Target, 6,7-dimethyl-8-ribityllumazine synthase from Actinomycetota: MSSYSEAEAQAYSGSLKVAENDAYVLVASRYNDFITRELIDGVTNGLKFYGASEKNIELVRVPGAMEIPLAAKWLAATGRYCAIICLGSVIRGATTHYEVVVNACSEGVARVGLESGVPTIFGVLTTENIEQAIERSEMTLGNKGHEFAATAIEMVALKRSI

Starting antibody Fv, numbered sequentially along each chain: VH: EVQLVESGGGLVQPGGSLRLSCAASGFTFDIYLDHWVRQAPGKGLEWVASILPVYGRISYADSVKGRFTISADTSKNTAYLQMNSLRAEDTAVYYCAREDLLTGYDESRYYWGQGTLVTVSS VL: DIQMTQSPSSLSASVGDRVTITCRASQSIIGDYAWYQQKPGKAPKLLIYSATILQSGVPSRFSGSRSGTDFTLTISSLQPEDFATYYCQQDYSYLWTFGQGTKVEIK

This is the structural model for those sequences.
Amino acid sequence: MSSYSEAEAQAYSGSLKVAENDAYVLVASRYNDFITRELIDGVTNGLKFYGASEKNIELVRVPGAMEIPLAAKWLAATGRYCAIICLGSVIRGATTHYEVVVNACSEGVARVGLESGVPTIFGVLTTENIEQAIERSEMTLGNKGHEFAATAIEMVALKRSI
Amino acid sequence: EVQLVESGGGLVQPGGSLRLSCAASGFTFDIYLDHWVRQAPGKGLEWVASILPVYGRISYADSVKGRFTISADTSKNTAYLQMNSLRAEDTAVYYCAREDLLTGYDESRYYWGQGTLVTVSS
Amino acid sequence: DIQMTQSPSSLSASVGDRVTITCRASQSIIGDYAWYQQKPGKAPKLLIYSATILQSGVPSRFSGSRSGTDFTLTISSLQPEDFATYYCQQDYSYLWTFGQGTKVEIK
């Protein structure tokens, strides 16, 4: 692996480094739990891959995607977490109000991050069908949880470098 | 009505084998996680194994790894526990439990059978 | 390697008493938490899931709470039918871990 000189430029960038005692909280809906549990595992494995201690990873369960933003807001307000990772699955045709749920959740999660200054990752899968959701959550293939973990770590590091 | 029924228990010599079955009925969908949990006489509950057929995901307790195999036949709505190289400490009532993974937040999430006794004795 | 330490291991109480059973996870970890009731010769019965949510059909005298790694089951007014063994349980990545159990005997 080649050595990068990015730290020598007058630009800010986030690194994939986890500081000792960095704490993360996962806010995970129970709806479509067979998808969400796989995302929890993917994020947990991703965080540990980059050096997070499992003791510093917490989980909060909520009924559905509609409840994620408020729980994230409560958790951001505690000051205990360097990042919040929101997880769930909203499948078109599996919920009564697909677009209402997707917009409320995504906008609410974004708002928590902007208002609190705590990196708040939108890791809720929004898909047209169950098969797409399974493809994005399989442990042996494209589980998006690792990407959500990496994004959280990078945003924490970026914030600290500014 | 939702029901889980275990079968296949009995008396077996150490080193022997048994296959347990868990037949499920009354469930309206097929996204679920099946568990085997055992309880030795006078002792607490011990998780044994689980299977999530939709992902092909299987997990075992360390105490049974390499000796027990969990499987499922989704067309028969039945889970199995193949128990090989049985030991006296495997003597227990074996329960199957089903975790409904498509349940909304206001529905029952876990279902249990009534158990089947396995006795490992020479 | 997760351990669930349950206390007390047994207790005697009178009908009407407030009973508290505590379970401690060996570390603060990702997991879901439940409480079960088991009577002799019967399968376990779910009382509480997600640490605090009462299962449908369970009497309201049962409640659960969490503070960090400490989980508490409370029976506000013990009834004769509450005579049972109680287990806490953690679900972590489909790996279940049970506490050792608390036997509640009516005095």

None of these binders was made or tested, so every structure and binding effect is a prediction.

## Step 1: CDR-L1

What does light-chain I29L do to predicted binding?

Result: Predicted binding is improved, and this becomes the running best. Isoleucine only grazes target I57, whereas leucine rests against target E58 and forms a backbone-to-backbone hydrogen bond with target L59. Moving the side-chain branch outward may let the loop settle along this strand.

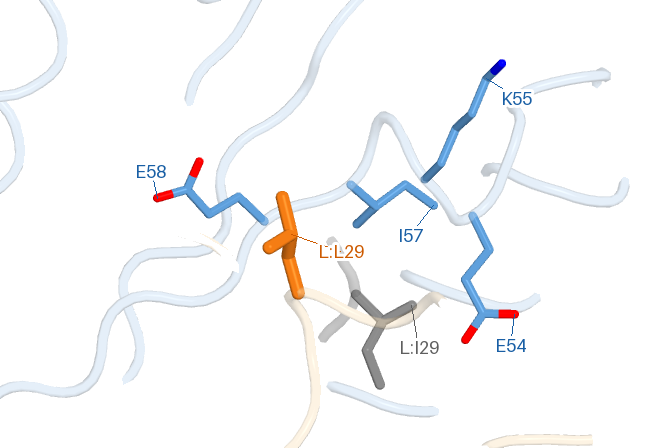
Light-chain I29L, with the old side chain gray, the new one orange, and target E54, K55, I57 and E58 blue. The close-ups each come from a single predicted structure, whose polar contacts are dashed; some don't hold up in repeat predictions, and the text doesn't count them.

## Step 2: CDR-L3

How does light-chain D91W fare?

Result: Predicted binding is essentially unchanged, so the running best stays. A salt bridge to target R37 gives way to tryptophan packing against the same arginine, perhaps an even trade.

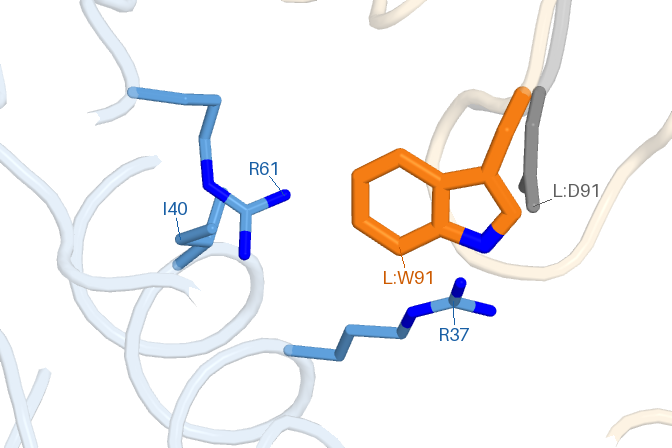
Light-chain D91W with target R37, I40 and R61.

## Step 3: CDR-H2

What follows from heavy-chain L52Y?

Result: Predicted affinity holds about level, and the mutation is dropped. Leucine brushes target E38, while tyrosine hydrogen-bonds to the backbone of target F34. The new bond may only repay the cost of removing water from the hydroxyl.

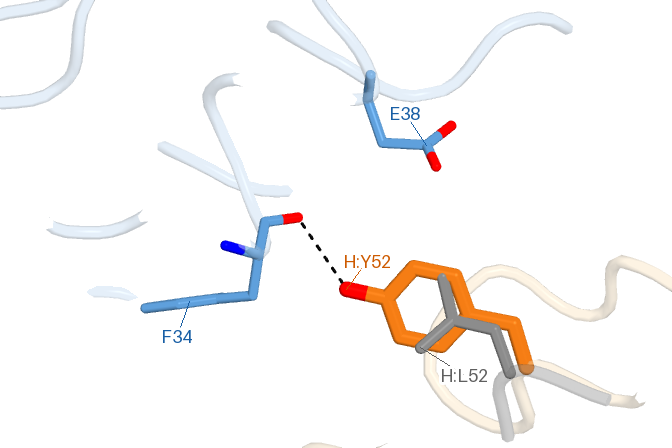
Heavy-chain L52Y with target F34 and E38.

## Step 4: CDR-H3 and CDR-L3

What happens with heavy-chain L102F + light-chain Y94V?

Result: Predicted affinity falls sharply, and neither mutation is kept. Beforehand, heavy-chain L102 lies against target F34, and light-chain Y94 contacts target R37 and E38, hydrogen-bonding to the latter. The variant cannot be placed reliably on the target, so its contacts are unknown and either mutation could be responsible.

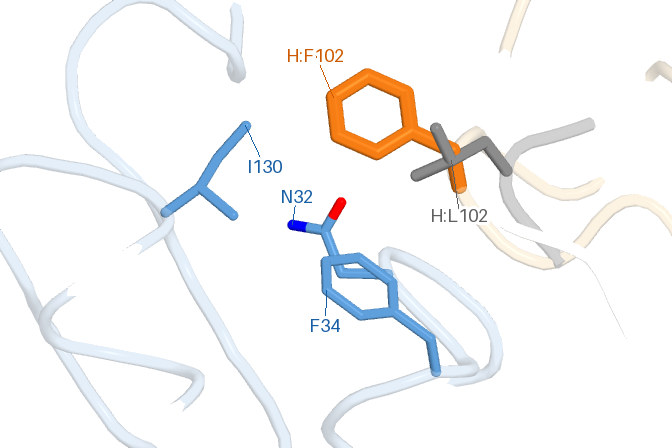
Heavy-chain L102F with target N32, F34 and I130.

## Step 5: CDR-H2 and CDR-L1

How does heavy-chain R57K + light-chain I30Y compare with the running best?

Result: Predicted binding is greatly reduced, so the pair is discarded. In the running best, heavy-chain R57 forms salt bridges with target E38 and D41, and light-chain I30 nestles among target T44, E54, I57 and L59. No dependable binding geometry emerges for the variant. Lysine may fail to span both acids, or tyrosine may crowd its site.

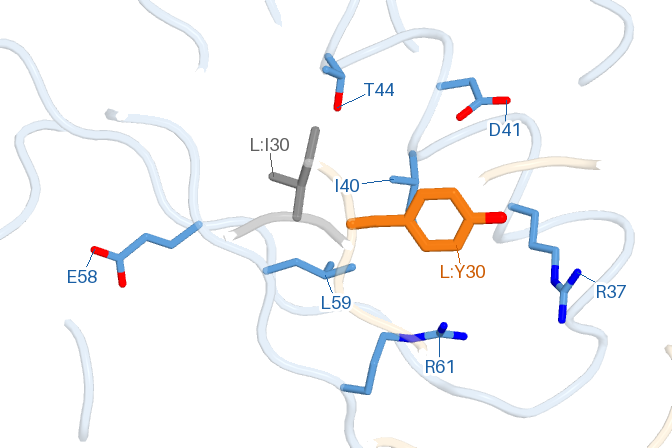
Light-chain I30Y with target residues including I40, T44 and L59.

## Step 6: CDR-L2 and CDR-L3

What is the effect of light-chain I53T+Y92G?

Result: Predicted affinity falls steeply, and the running best stands. Light-chain I53 scarcely reaches target R30, while light-chain Y92 packs against and hydrogen-bonds to target E54. Removing the tyrosine side chain seems the likelier cause, but the mutations are not separated and the new complex is too uncertain to interpret.

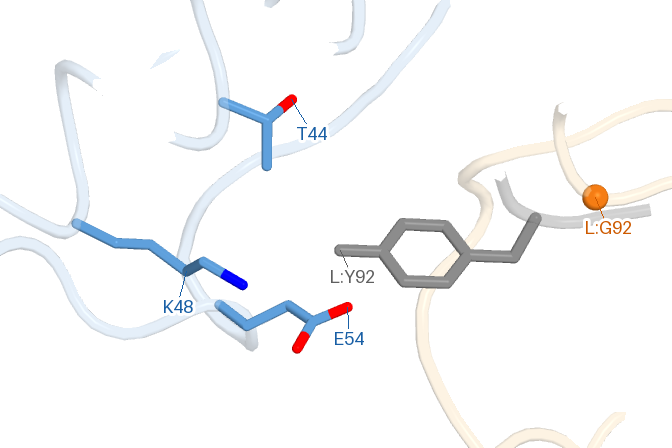
Light-chain Y92G with target T44, K48 and E54.

## Step 7: CDR-H2 and CDR-L2

Where does heavy-chain V54Y + light-chain S50G lead?

Result: Predicted binding is about unchanged, and the pair is set aside. Tyrosine covers target I130 and I134, where valine only skims I134, and glycine gives up a faint contact with target R30. Heavy-chain L102 gains a backbone hydrogen bond with target N32. Losses may offset these gains: heavy-chain Y55 releases target S137 and E138, and heavy-chain R109 loses its salt bridge to target D33.

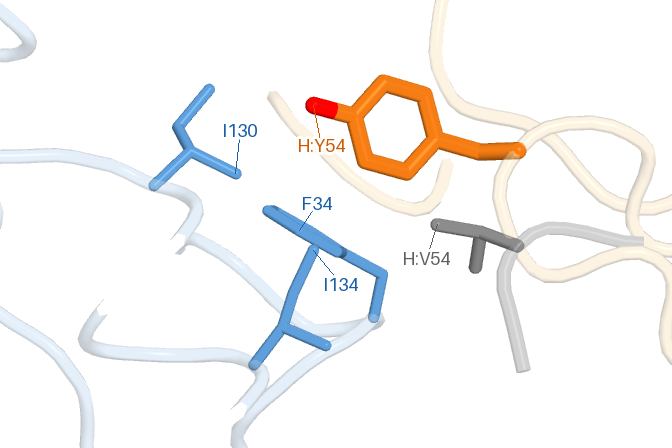
Heavy-chain V54Y with target F34, I130 and I134.

## Step 8: CDR-L1 and CDR-L3

What does light-chain D32E+Y92R do?

Result: Predicted affinity rises, and both mutations join the running best. The longer glutamate keeps the salt bridge to target R61 and adds packing against it. Arginine replaces tyrosine's hydrogen bond and packing at target E54 with salt bridges to target D41 and E54. Together these appear to outweigh the nearby positive charge of target K48 and a lost hydrogen bond between light-chain Y94 and target E38.

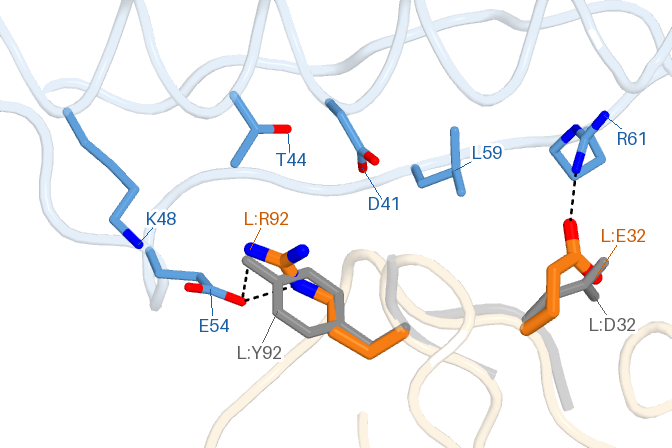
Light-chain D32E+Y92R with target D41, K48, E54 and R61.

## Step 9: CDR-H3

How does heavy-chain E99D+L101G+L102V+Y105R fare?

Result: Predicted binding is improved, making this the running best. Aspartate retains the salt bridge to target R37 and also meets target F34. Both leucines' packing against F34 is lost, as is tyrosine's contact with target P63.

Elsewhere, heavy-chain L33 and L52 now press against target F34, heavy-chain Y55 leaves it, and heavy-chain I31 reaches target I130. A slimmer loop may let the phenyl ring seat more snugly, though no single mutation can take the credit.

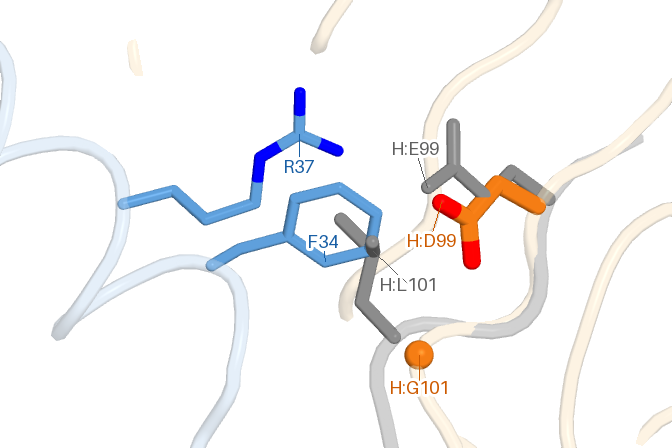
Heavy-chain E99D+L101G with target F34 and R37.

## Step 10: CDR-H1 and CDR-H2

What comes of heavy-chain I31Y+V54I+Y55M+R57K?

Result: Predicted binding is reduced, and none is kept. On the heavy chain, position 31 loses target F34, position 54 still touches target I134, and methionine lacks tyrosine's contacts with target S137 and E138. Lysine keeps the salt bridge to target E38 but loses target D41 and M139. Light-chain R92 also loses its bridge to D41, so the cost may be spread over several sites.

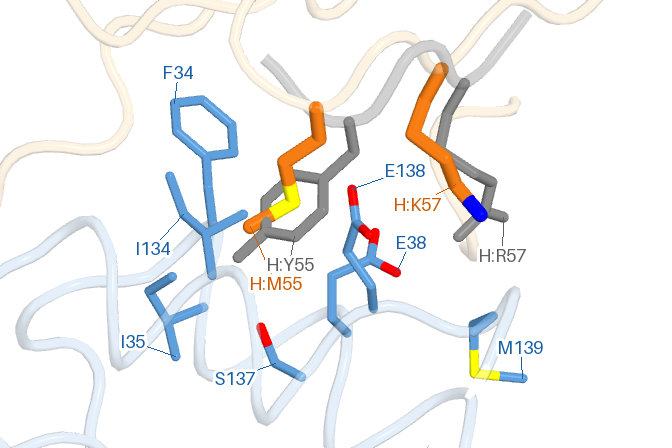
Heavy-chain Y55M+R57K with target E38, I134, S137, E138 and M139.

## Step 11: CDR-H2 and CDR-L1

What happens with heavy-chain Y55R + light-chain S28N?

Result: Predicted affinity falls, leaving the running best in place. Arginine keeps the hydrogen bond to target S137, adds others to the backbone of target F34 and I134, and forms a salt bridge with target E138. However, packing against target I35, S137 and E138 disappears, and heavy-chain R57 loses its bridge to target D41. Asparagine gives up a marginal contact with target E54. The new polar bonds apparently do not cover these losses.

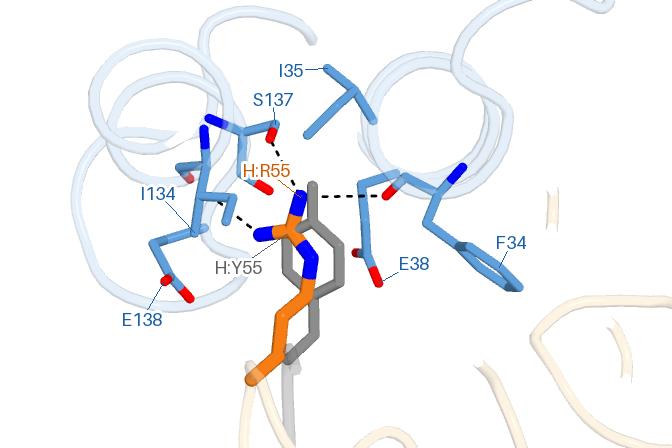
Heavy-chain Y55R with target F34, I35, I134, S137 and E138.

## Step 12: CDR-H3

What is the effect of heavy-chain D100H?

Result: Predicted binding is effectively unchanged, and aspartate stays. Either residue only brushes target F34, which may be why the swap matters little.

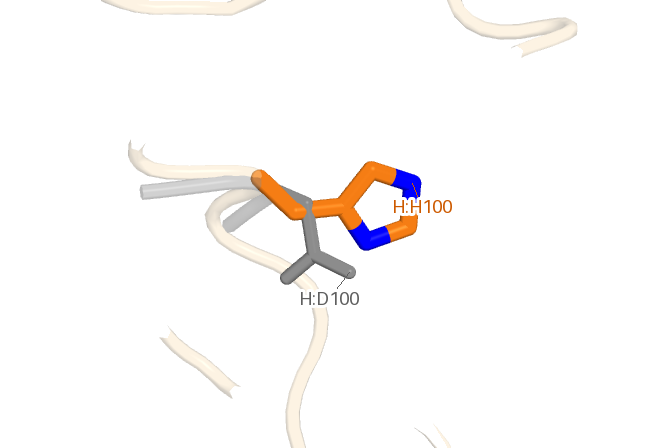
Heavy-chain D100H, with no target residue near enough to draw.

## Step 13: CDR-H2

How does heavy-chain L52V+Y55L compare?

Result: Predicted binding is much reduced, and the pair is rejected. Valine no longer reaches target F34. The new leucine retains target E38 and I134 but loses I35, E138 and the hydrogen bond to S137. Heavy-chain V54 and R57 also shed packing, suggesting that the smaller side chains loosen the whole loop's fit.

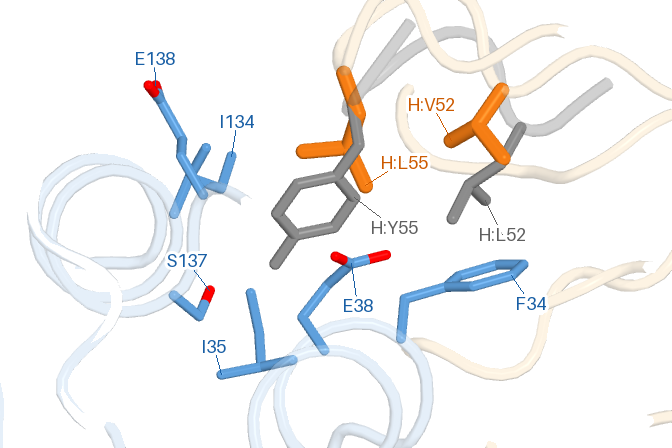
Heavy-chain L52V+Y55L with target F34, I35, E38, I134 and S137.

## Step 14: CDR-H1, CDR-L1 and CDR-L3

What follows from heavy-chain I31W + light-chain I30M+E32D+D91E?

Result: Predicted affinity falls, so the set is dropped. Tryptophan keeps target F34 but loses I130, and methionine shifts from target T44 and E54 toward E58 and L59. Light-chain D32 keeps the salt bridge to target R61 without the packing, while light-chain E91 still pairs with target R37. With these bridges intact, altered packing is a plausible cause.

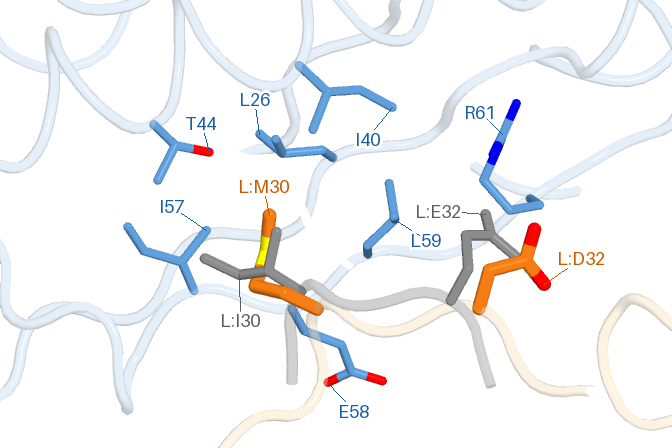
Light-chain I30M+E32D with target T44, I57, E58, L59 and R61.

## Step 15: CDR-H3 and CDR-L3

What does heavy-chain G104T + light-chain Y94M do?

Result: Predicted binding is reduced, and neither is carried forward. Heavy-chain position 104 has no lasting target contact either way. Light-chain Y94 lies against target F34, R37 and E38 and hydrogen-bonds to E38, and methionine sustains none of this. The missing ring probably matters, although replacing glycine could also strain CDR-H3.

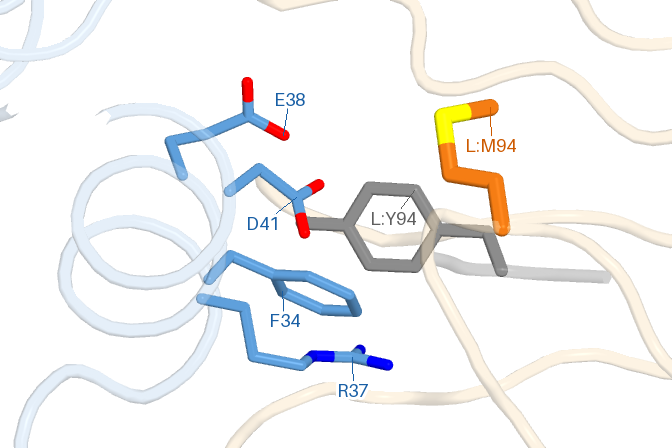
Light-chain Y94M with target F34, R37, E38 and D41.

## Step 16: CDR-H3 and CDR-L1

How does heavy-chain T103I + light-chain S28K fare?

Result: Predicted binding is roughly unchanged, and the running best stays. Heavy-chain position 103 remains peripheral, grazing target Y31. Where serine skims target E54, lysine contacts target K55 and forms a salt bridge with E58. Meanwhile, heavy-chain D99 loses its bridge to target R37, so gains and losses may cancel.

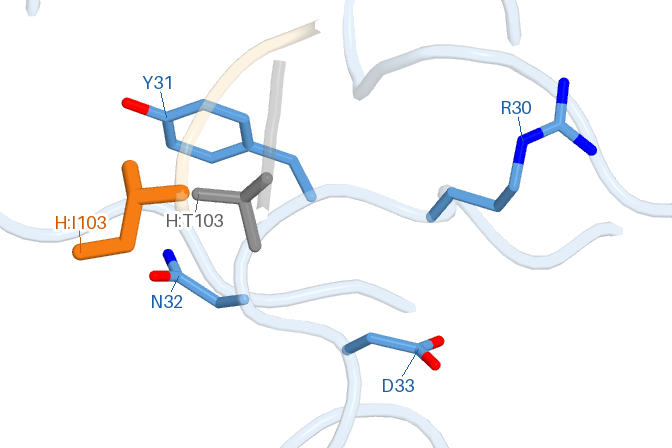
Heavy-chain T103I with target R30, Y31, N32 and D33.

## What this target wants

The overall best design comes from step 9 and carries light-chain I29L+D32E+Y92R and heavy-chain E99D+L101G+L102V+Y105R. Its predicted binding is greatly improved over the start, and its interface is modelled with confidence.

Final design: VH: EVQLVESGGGLVQPGGSLRLSCAASGFTFDIYLDHWVRQAPGKGLEWVASILPVYGRISYADSVKGRFTISADTSKNTAYLQMNSLRAEDTAVYYCARDDGVTGRDESRYYWGQGTLVTVSS VL: DIQMTQSPSSLSASVGDRVTITCRASQSLIGEYAWYQQKPGKAPKLLIYSATILQSGVPSRFSGSRSGTDFTLTISSLQPEDFATYYCQQDRSYLWTFGQGTKVEIK

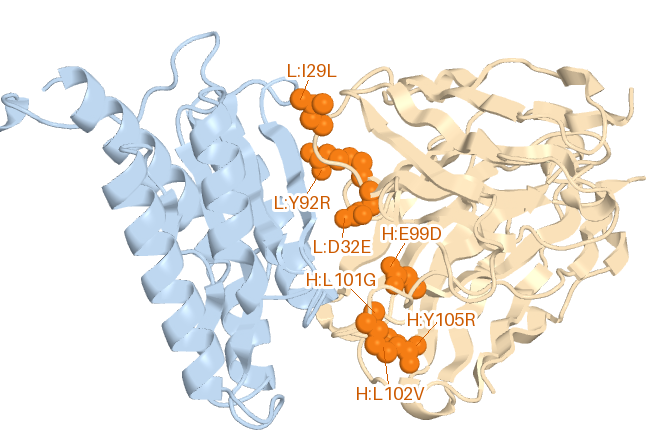
The final complex, with the target pale blue, the binder pale orange and the mutated side chains as orange spheres.

The predictions favor surrounding target F34 with aliphatic side chains at heavy-chain I31, L33 and L52, beside a CDR-H3 with small residues at 101 and 102. They also favor tyrosines that both pack and hydrogen-bond: heavy-chain Y55 at target I134 and S137, and light-chain Y94 at target R37 and E38.

Around this core, the preferred charges complement the target's. Arginines at heavy-chain 57 and 109 and light-chain 92 serve target D33, E38, D41 and E54. Acids at heavy-chain 99 and light-chain 91 meet target R37, although tryptophan does about as well at the latter position, and light-chain E32 meets target R61. Light-chain L29 and I30 fit along the target strand from I57 to L59, with L29 the only gain traced to a single mutation.

The predictions argue against replacing heavy-chain Y55 or R57, replacing light-chain I30 or Y94, or stripping the side chain from light-chain 92, though each was changed only alongside other mutations. An extra hydrogen bond or salt bridge need not raise predicted affinity, especially when established contacts are lost with it.